# Ranked nanobody variants against the N-terminal acetyltransferase NatC

Target, the eukaryotic N-terminal methionine N(alpha)-acetyltransferase NatC: MPEITYAPYTPTLEPSQLESIRTLISSDLSEPYSIYVYRYFLYQWGDLCYMAMSEDKMIGVVVSKLETHRGGPLRGYIAMLAVKQEYRGRGIATNLVKMAIKAMIERDADEVALETEITNTAAMRLYEGLGFLRSKRLHRYYLNGNSAFRLVLPLKSQVPAHAHGRGYLEEGEDEEGCCGHDHEHGEGGHEHVH

Starting nanobody (VHH): QLQLVESGGGLVQPGGSLRLSCEASGFTSGILKTGWYRQAPGKQRELVAFIFISGHTNYADSVKGRFTISRDNAKNTVYLQMNSLRPEDTAIYYCAAQPVFKPADGLYWGKGTPVTVSS

Folding the sequences together gives this model.
Amino acid sequence: MPEITYAPYTPTLEPSQLESIRTLISSDLSEPYSIYVYRYFLYQWGDLCYMAMSEDKMIGVVVSKLETHRGGPLRGYIAMLAVKQEYRGRGIATNLVKMAIKAMIERDADEVALETEITNTAAMRLYEGLGFLRSKRLHRYYLNGNSAFRLVLPLKSQVPAHAHGRGYLEEGEDEEGCCGHDHEHGEGGHEHVH
Amino acid sequence: QLQLVESGGGLVQPGGSLRLSCEASGFTSGILKTGWYRQAPGKQRELVAFIFISGHTNYADSVKGRFTISRDNAKNTVYLQMNSLRPEDTAIYYCAAQPVFKPADGLYWGKGTPVTVSS
């Protein structure tokens, strides 16, 4: 079995790595993101983005950011996660997410958040297995009309015990997405793209 | 060196209580979850409980309401309070942890602490 290696995004290799990331993620989407969405993340938070490689080909990627959320917590955000179909079931997506979380912990993040389709059972298993909690159900969040869960992993423990028992957090909610983001998700059969 | 050291096992009467401890060292980038598995003679190792980095907990159905997992961050220690013990709780109890920084690794395991529930 070919060795899988992992590396952070390197801005000095931008033309090659950016195109590879765009191609990989676009293959999982019914409506591809514009190049400017990828540039928004990679120019500002490329060091929070990790690639999985097999024989010099990119076969997985996680795209993330880290910023203060509306004057409150320092929030890591997992914007995109993709692994090529033929490489699924090997823990690659979990490894990519853990690398992003590690990088966010090292930068003193208070929490990590993401959205995923409520019916995406593979993504839900991955994130809940790492300790993410459902913080909100977002009605008809995606362009195809599908609802999402906002998942949150608190990194500095303040979660009420009663919320733990149901796997939900008590929250006040800002329904507006970050600028430049698209809330579309990948299609079934692939390892999670959110 | 990553290390998990269990303590607090022993012999106890049915209906009694024990508290297990698991002290972690060497996990410099943090631990996503820490918990307990148990293995009775002739049986497969089974999950008992986890506590996640967030503080969220999860329990096996067979122990809900009787066992409580908790964490003391200052001591890097996770506890399993076992109440209303039954003979079927007899097993070797293993501490397990999932670290943040080693993406290829599964769970790290302690050496185990035996618990015997017998009259």
């Amino acid at each position: 079995m070919p060795e899988i290696t992992y590396a952070p995004y390197t801005p000095t290799l931008e033309p090659s790595q950016l195109e590879s990331i765009r191609t990989l993620i676009s293959s999982d989407l019914s409506e591809p993101y514009s190049i400017y969405v990828y540039r928004y993340f990679l120019y500002q938070w490329g060091d929070l983005c990790y690639m999985a490689m097999s024989e010099d080909k990119m076969i997985g990627v996680v795209v993330s950011k880290l910023e203060t959320h509306r004057g409150g917590p320092l929030r890591g955000y997992i914007a995109m996660l993709a692994v090529k179909q033929e490489y699924r079931g090997r823990g690659i997506a979990t490894n990519l997410v853990k690398m992003a979380i590690k990088a966010m912990i090292e930068r003193d993040a208070d929490e990590v958040a993401l959205e995923t389709e409520i019916t995406n059972t593979a993504a839900m298993r991955l994130y809940e297995g790492l300790g993410f909690l459902r913080s909100k159900r977002l009605h008809r969040y995606y362009l195809n009309g599908n609802s999402a869960f906002r998942l949150v992993l608190p990194l500095k423990s303040q979660v009420p015990a009663h919320a733990h028992g149901r796997g939900y957090l008590e929250e006040g909610e800002d329904e507006e997405g970050c600028c430049g983001h698209d809330h579309e998700h990948g299609e079934g059969g692939h390892e999670h793209v959110h | 060196q990553l290390q998990l050291v269990e303590s607090g096992g022993g012999l106890v009467q049915p209906g009694g209580s024990l508290r297990l401890s698991c002290e972690a060292s060497g996990f410099t980038s943090g631990i996503l979850k820490t918990g307990w598995y148990r293995q009775a003679p002739g049986k497969q190792r089974e999950l008992v409980a986890f506590i996640f980095i967030s503080g969220h907990t999860n329990y096996a159905d067979s122990v809900k309401g009787r066992f409580t997992i908790s964490r003391d961050n200052a001591k890097n220690t996770v506890y399993l309070q076992m109440n209303s013990l039954r003979p079927e709780d007899t097993a070797i109890y293993y501490c397990a942890a999932q670290p943040v920084f080693k993406p290829a690794d599964g769970l790290y395991w302690g050496k185990g602490t035996p618990v015997t529930v017998s009259s």

The modelled site on NatC took in a helix bearing Asn95, Lys98, Ile101, Lys102 and Ile105, a second helix ending in Gly129 and Leu130, the adjoining Gly131, and strand residues including Leu133, Leu153 and Pro154. It offered a largely nonpolar surface alongside positively charged lysines.

In the starting nanobody, CDR1 placed Leu32 against target Lys98, and its Lys33 hydrogen-bonded to the backbone of target Gly129. From CDR2, Phe52 lay on target Leu130 and Gly131, Ile53 on target Leu153 and Leu155, Ser54 on target Pro154, and His56 on target Leu133. In CDR3, the backbone of Pro99 hydrogen-bonded to target Lys98, Val100 met target Lys102 and Ile105, and Phe101 rested on target Lys102.

All structures and binding outcomes here were computed predictions, not measurements. Residues are numbered sequentially along each chain, not by an antibody scheme. Each mutant was made from and compared with the parent, meaning the best design up to that point.

## 1. Phenylalanine 101 to tyrosine

Swapping phenylalanine 101 to tyrosine in CDR3 was predicted to impair binding severely. The parent's ring had rested against target Lys102, whereas the mutant could not be placed on the target with confidence. Tyrosine adds only a hydroxyl, and the parent's contact did not explain so large a penalty.

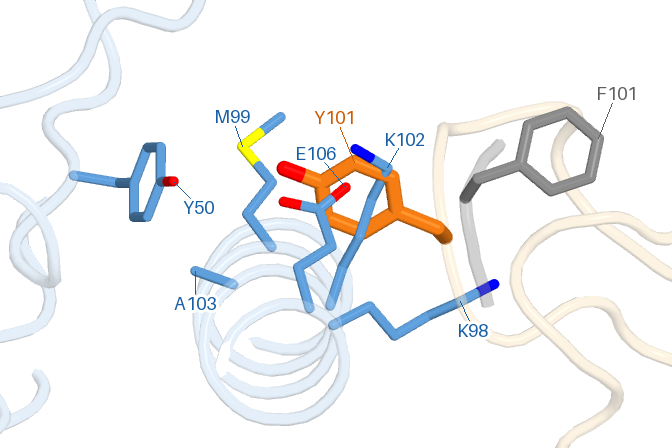
Phenylalanine 101 (gray) to tyrosine (orange), laid onto the parent's pose, with target residues including Lys98, Met99, Lys102 and Glu106 in blue. Here and below, any dashes link polar atoms that lie close in one sampled model; the text follows the consensus of the predictions, so the two can differ.

## 2. Alanine 104 to glutamine

The mutant with alanine 104 to glutamine in CDR3 ranked far worse than the parent. Alanine had only grazed target Asn95, and with glutamine no reliable complex emerged. A light contact need not mean spare room: this part of the loop may have needed a small side chain to approach the helix.

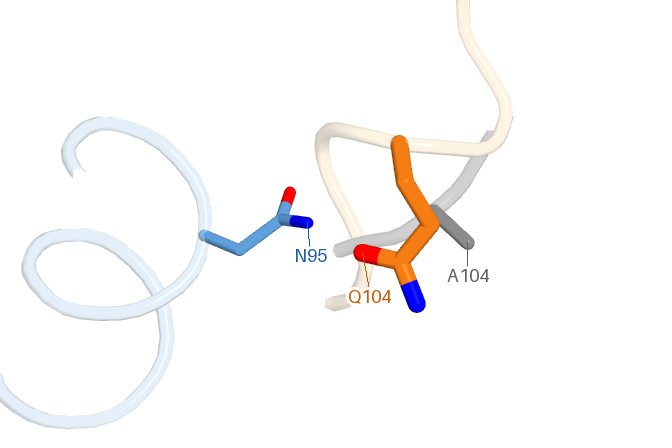
Alanine 104 to glutamine, overlaid on the parent's pose beside target Asn95.

## 3. Valine 100 to isoleucine

Changing valine 100 to isoleucine in CDR3 sharply impaired predicted binding. Valine had nestled against target Lys102 and Ile105, but the mutant's position was uncertain. Isoleucine keeps the branched, nonpolar character and adds just one carbon, which suggested a fit against the helix that was sensitive to size and shape.

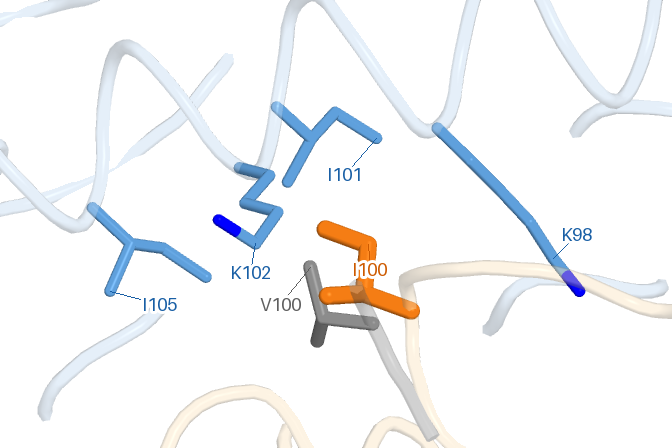
Valine 100 to isoleucine, with target Lys98, Ile101, Lys102 and Ile105.

## 4. Serine 29 to leucine

With serine 29 to leucine in CDR1, the design ranked far worse. Serine had been at the fringe of target Lys102 and Ile105, and the leucine mutant had no dependable binding mode. The larger side chain may have crowded the helix, or the loop may have relied on a small polar residue for its shape.

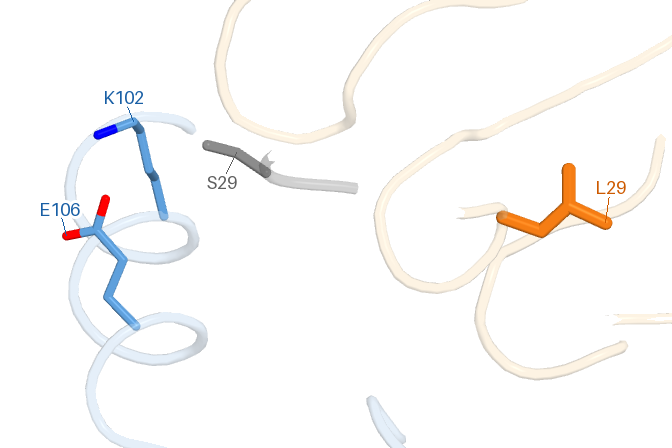
Serine 29 to leucine, placed on the parent's pose near target Lys102 and Glu106.

## 5. Isoleucine 53 to tyrosine and valine 100 to tyrosine

Together, isoleucine 53 to tyrosine in CDR2 and valine 100 to tyrosine in CDR3 were predicted to impair binding greatly. In the parent, Ile53 had lain against target Leu153 and Leu155, and Val100 against target Lys102 and Ile105. No trustworthy arrangement was found for the mutant. Aromatic rings were plausibly too bulky for these spots, though the effects of the two swaps could not be separated.

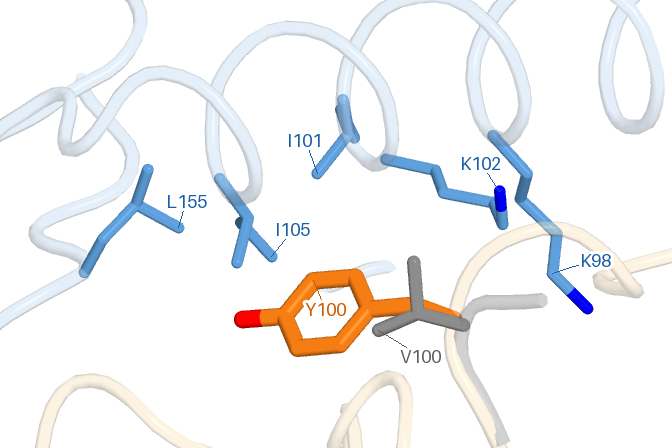
Valine 100 to tyrosine on the parent's pose, with target Lys98, Ile101, Lys102, Ile105 and Leu155.

## 6. Lysine 102 to tyrosine and alanine 104 to leucine

A CDR3 mutant combining lysine 102 to tyrosine with alanine 104 to leucine ranked far worse. The binder's Lys102 had brushed target Lys98, and its Ala104 had brushed target Asn95. The new side chains could not be located reliably. The result agreed with the preference for a small residue at 104 inferred from mutant 2, but the tyrosine could also have contributed.

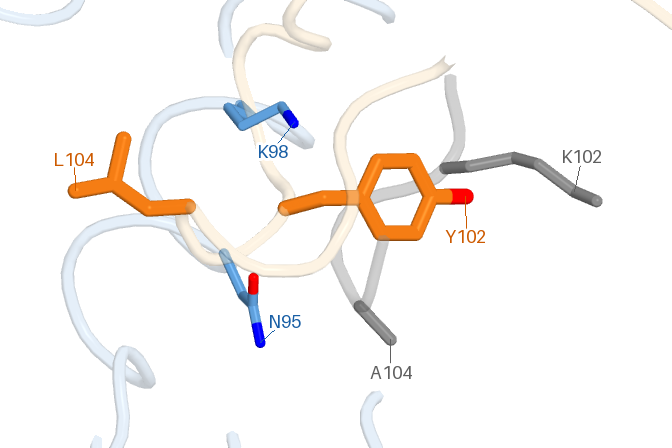
Lysine 102 to tyrosine and alanine 104 to leucine, overlaid on the parent's pose with target Asn95 and Lys98.

## 7. Lysine 33 to histidine

Predicted binding was badly impaired by lysine 33 to histidine in CDR1. The lysine had donated a hydrogen bond to the backbone of target Gly129, and its replacement left the complex ill-defined. Carbonyls exposed at the end of a helix suit a long, positively charged donor. Histidine, shorter and mostly neutral, probably could not fill that role.

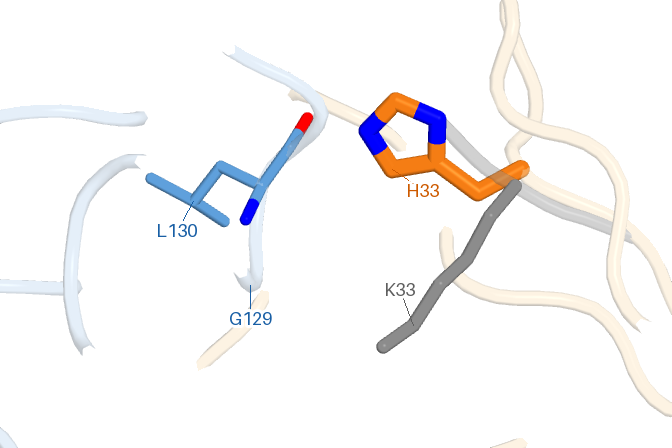
Lysine 33 to histidine, laid onto the parent's pose beside target Gly129 and Leu130.

## 8. Aspartate 105 to threonine

The swap of aspartate 105 to threonine in CDR3 ranked worse than the parent. The aspartate had made only marginal contact with target Lys98, yet the mutant lacked a convincing placement. Because charges attract beyond touching distance, losing a negative charge near that lysine was one possible cause.

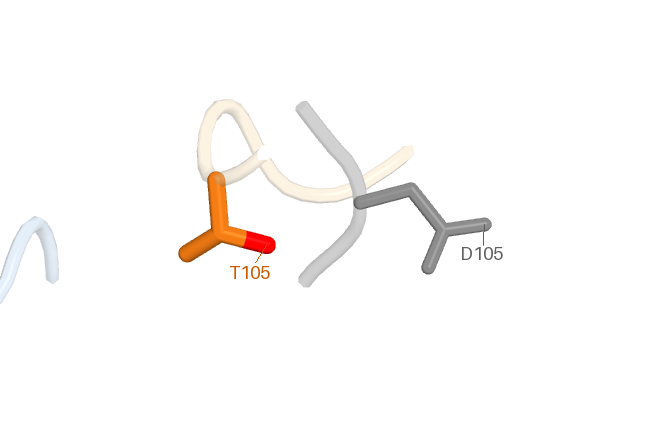
Aspartate 105 to threonine on the parent's pose, with no target residue near enough to draw.

## 9. Serine 54 to phenylalanine

Serine 54 to phenylalanine in CDR2 was predicted to impair binding heavily. Serine had sat against target Pro154, while the mutant's contacts could not be assigned with confidence. Although the neighbouring target surface was nonpolar, the loop may have passed too close to it to admit a ring.

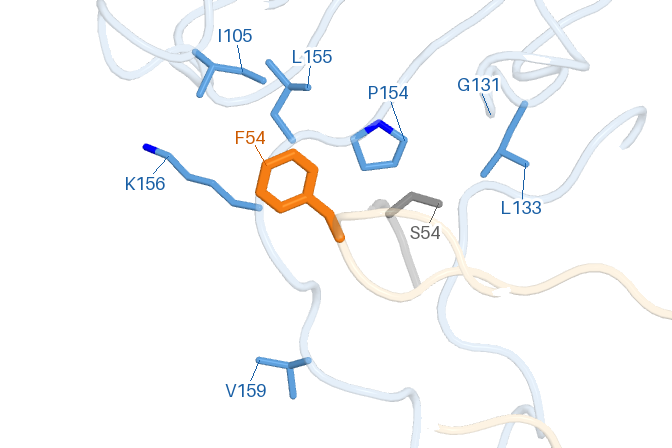
Serine 54 to phenylalanine, with target residues including Leu133, Pro154, Leu155 and Lys156.

## 10. Phenylalanine 101 to leucine

The mutant carrying phenylalanine 101 to leucine in CDR3 ranked worse, so the starting design remained the parent. The ring that had leaned on target Lys102 was gone, and no secure pose was obtained. Keeping the position nonpolar was evidently not enough, but the contacts did not reveal why both leucine and tyrosine fell short.

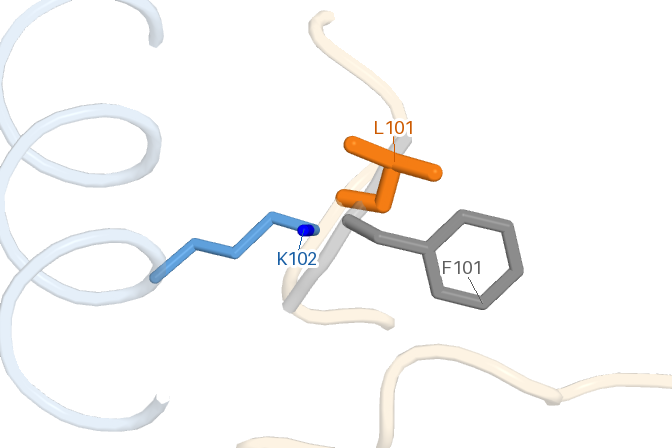
Phenylalanine 101 to leucine, next to target Lys102.

## 11. Glutamine 98 to aspartate

Changing glutamine 98 to aspartate in CDR3 was predicted to improve binding greatly. Glutamine had only skimmed target Lys98, Gly129 and Leu130, whereas aspartate formed a salt bridge with target Lys98. The gain most likely came from replacing a loosely engaged neutral amide with a short carboxylate that complemented the lysine's charge. This mutant became the parent.

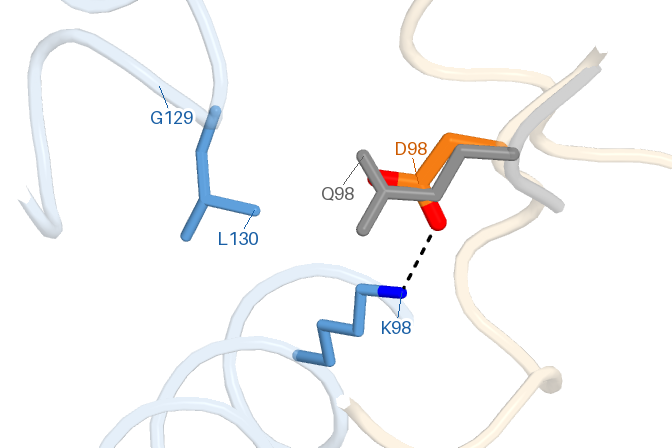
Glutamine 98 to aspartate, with target Lys98, Gly129 and Leu130.

## 12. Phenylalanine 52 to asparagine and valine 100 to aspartate

Pairing phenylalanine 52 to asparagine in CDR2 with valine 100 to aspartate in CDR3 gave a mutant that ranked far worse than the new parent. The binder's Phe52 had covered target Leu130 and Gly131, and its Val100 had by now settled against target Ile101 and Lys102. The mutant yielded no credible complex. Polar groups are costly to bury against hydrocarbon, so either swap, or both, could have been responsible. Neither was kept.

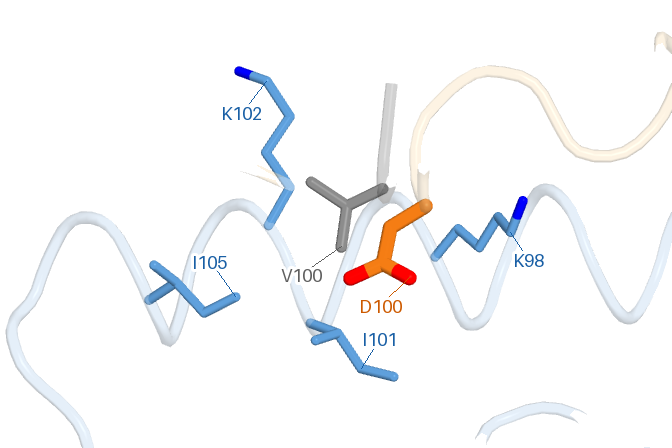
Valine 100 to aspartate, placed on the parent's pose with target Lys98, Ile101, Lys102 and Ile105.

## 13. Isoleucine 53 to tryptophan

Isoleucine 53 to tryptophan in CDR2 strongly impaired predicted binding and was not carried forward. Isoleucine had touched target Leu155 in this parent, and with tryptophan the docking became unreliable. Unlike mutant 5, this one isolated position 53, supporting the inference that a large aromatic side chain did not fit there.

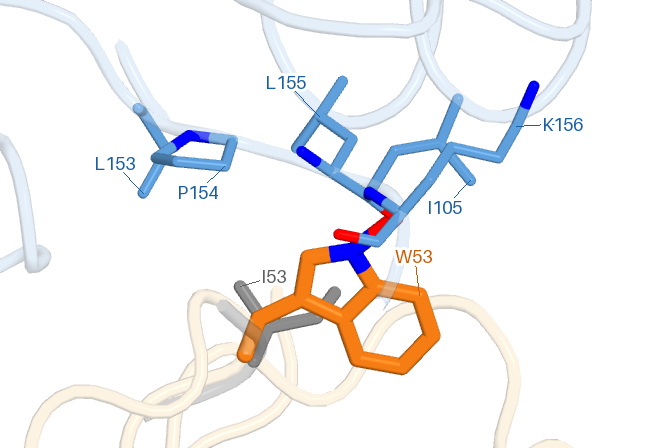
Isoleucine 53 to tryptophan, with target Ile105, Leu153, Pro154, Leu155 and Lys156.

## 14. Proline 99 to serine

With proline 99 to serine in CDR3, the mutant ranked better. The backbone hydrogen bond from this position to target Lys98 persisted, and the differences appeared elsewhere. Binder Leu32 moved from target Lys98 to Leu130, binder Ser54 gained contact with target Leu133, and binder Val100 regained target Ile105. Removing proline's ring may have freed the backbone and let the loops seat more closely. The mutant, with Asp98 and Ser99, became the parent.

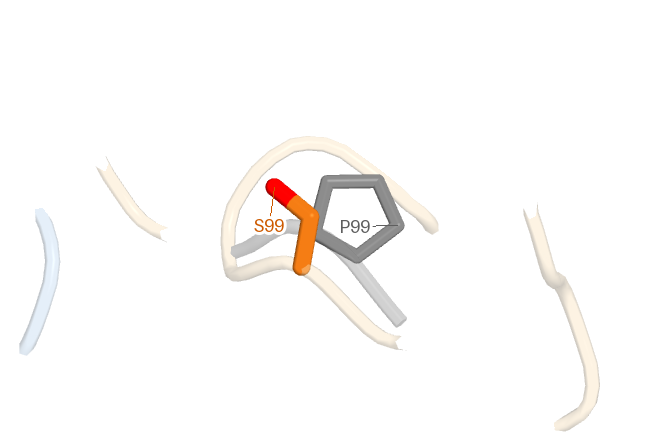
Proline 99 to serine, with no target residue within drawing range.

## 15. Isoleucine 53 to threonine and phenylalanine 101 to glutamate

The combination of isoleucine 53 to threonine in CDR2 and phenylalanine 101 to glutamate in CDR3 was predicted to improve binding. Where Ile53 had pressed on target Leu155, Thr53 only grazed target Pro154 and Ser157. Where Phe101 had rested on target Lys102, Glu101 scarcely reached it.

These lighter contacts did not explain the gain. Glutamate may have offered general attraction to the helix's lysines, and the smaller threonine may have eased the fit of CDR2, but neither swap was tested alone. Both passed into the parent.

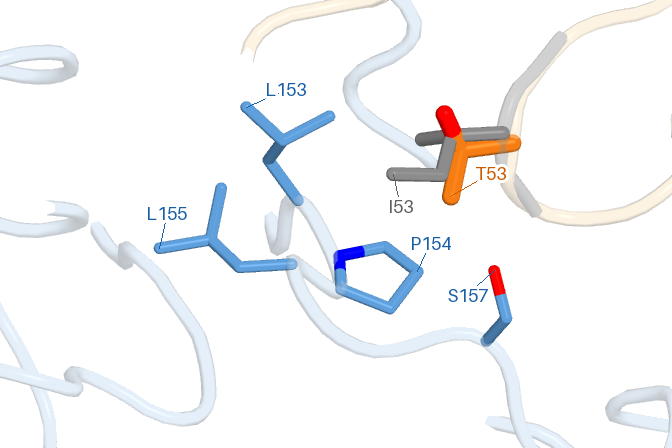
Isoleucine 53 to threonine, with target Leu153, Pro154, Leu155 and Ser157.

## 16. Serine 99 to aspartate

Serine 99 to aspartate in CDR3 ranked worse, and the parent was retained. Serine's backbone hydrogen bond to target Lys98 gave way to a faint contact, and the backbone of binder Lys102 lost its bond to the same lysine. Binder Ser54 also came away from target Leu133, and binder Val100 from target Ile105.

In exchange, the backbone of binder Glu101 hydrogen-bonded to target Lys102, and binder Pro103 met target Lys98 and Met99. Another carboxylate directly beside binder Asp98 may have pushed the loop into a less favorable arrangement.

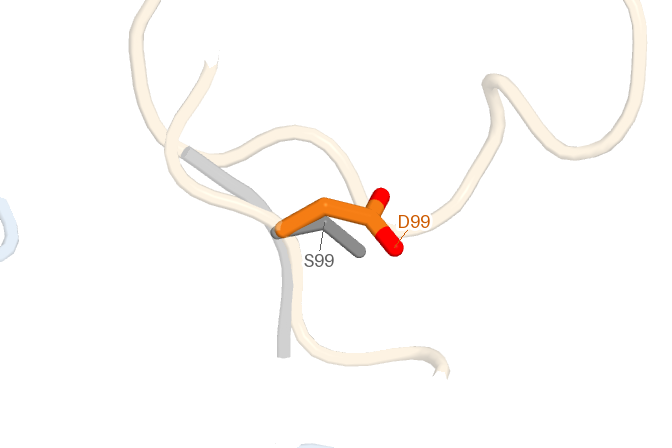
Serine 99 to aspartate, with no target residue close enough to show.

## The resulting design

The best design overall was mutant 15: QLQLVESGGGLVQPGGSLRLSCEASGFTSGILKTGWYRQAPGKQRELVAFIFTSGHTNYADSVKGRFTISRDNAKNTVYLQMNSLRPEDTAIYYCAADSVEKPADGLYWGKGTPVTVSS

It carried isoleucine 53 to threonine, glutamine 98 to aspartate, proline 99 to serine and phenylalanine 101 to glutamate. It ranked far better than the start, and its interface was predicted with confidence.

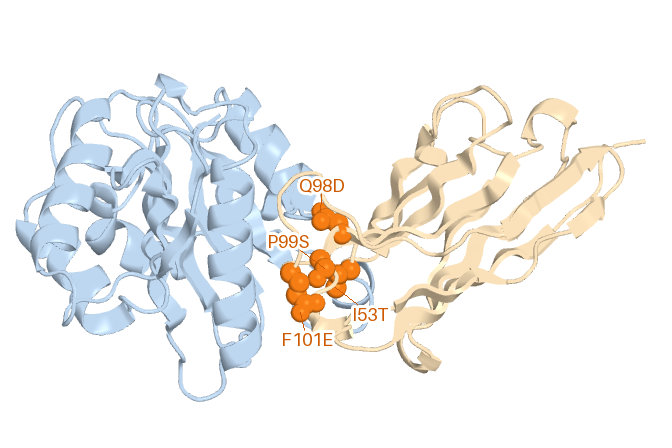
The whole final complex, with the target pale blue, the binder pale orange and the side chains that differ from the start as orange spheres.

## What this target wants from a binder

The predictions favored a CDR3 organized around target Lys98, with a salt bridge from binder Asp98 and backbone hydrogen bonds from binder Ser99 and Lys102. The short acid at 98 gave the largest predicted gain. Placement of charge appeared to matter: aspartate ranked above threonine at binder position 105, but at 99 serine ranked above both aspartate and proline.

Along the same target helix, the predictions favored compact side chains. Binder Val100 fitted against target Ile101, Lys102 and Ile105, and even isoleucine was a poor substitute. Binder Ala104 ended up against target Gly91 and Thr94, with a backbone hydrogen bond to target Asn95.

Elsewhere, the favored design kept the long donor Lys33 for the backbone of target Gly129, nonpolar Leu32 and Phe52 on target Leu130, and small Ser54 together with His56 on target Leu133. Framework Asn73 touched target Ser157. Of these, binder positions 32, 56 and 73 were never varied, and 52 changed only alongside another swap. Threonine at 53 and glutamate at 101 were likewise supported only as a pair.

The main thing to avoid, by these predictions, was added bulk: every mutant that enlarged binder position 29, 53, 54, 100 or 104, alone or in combination, ranked far worse. The predictions also disfavored histidine at 33, tyrosine or leucine at 101, and making 52 and 100 polar together.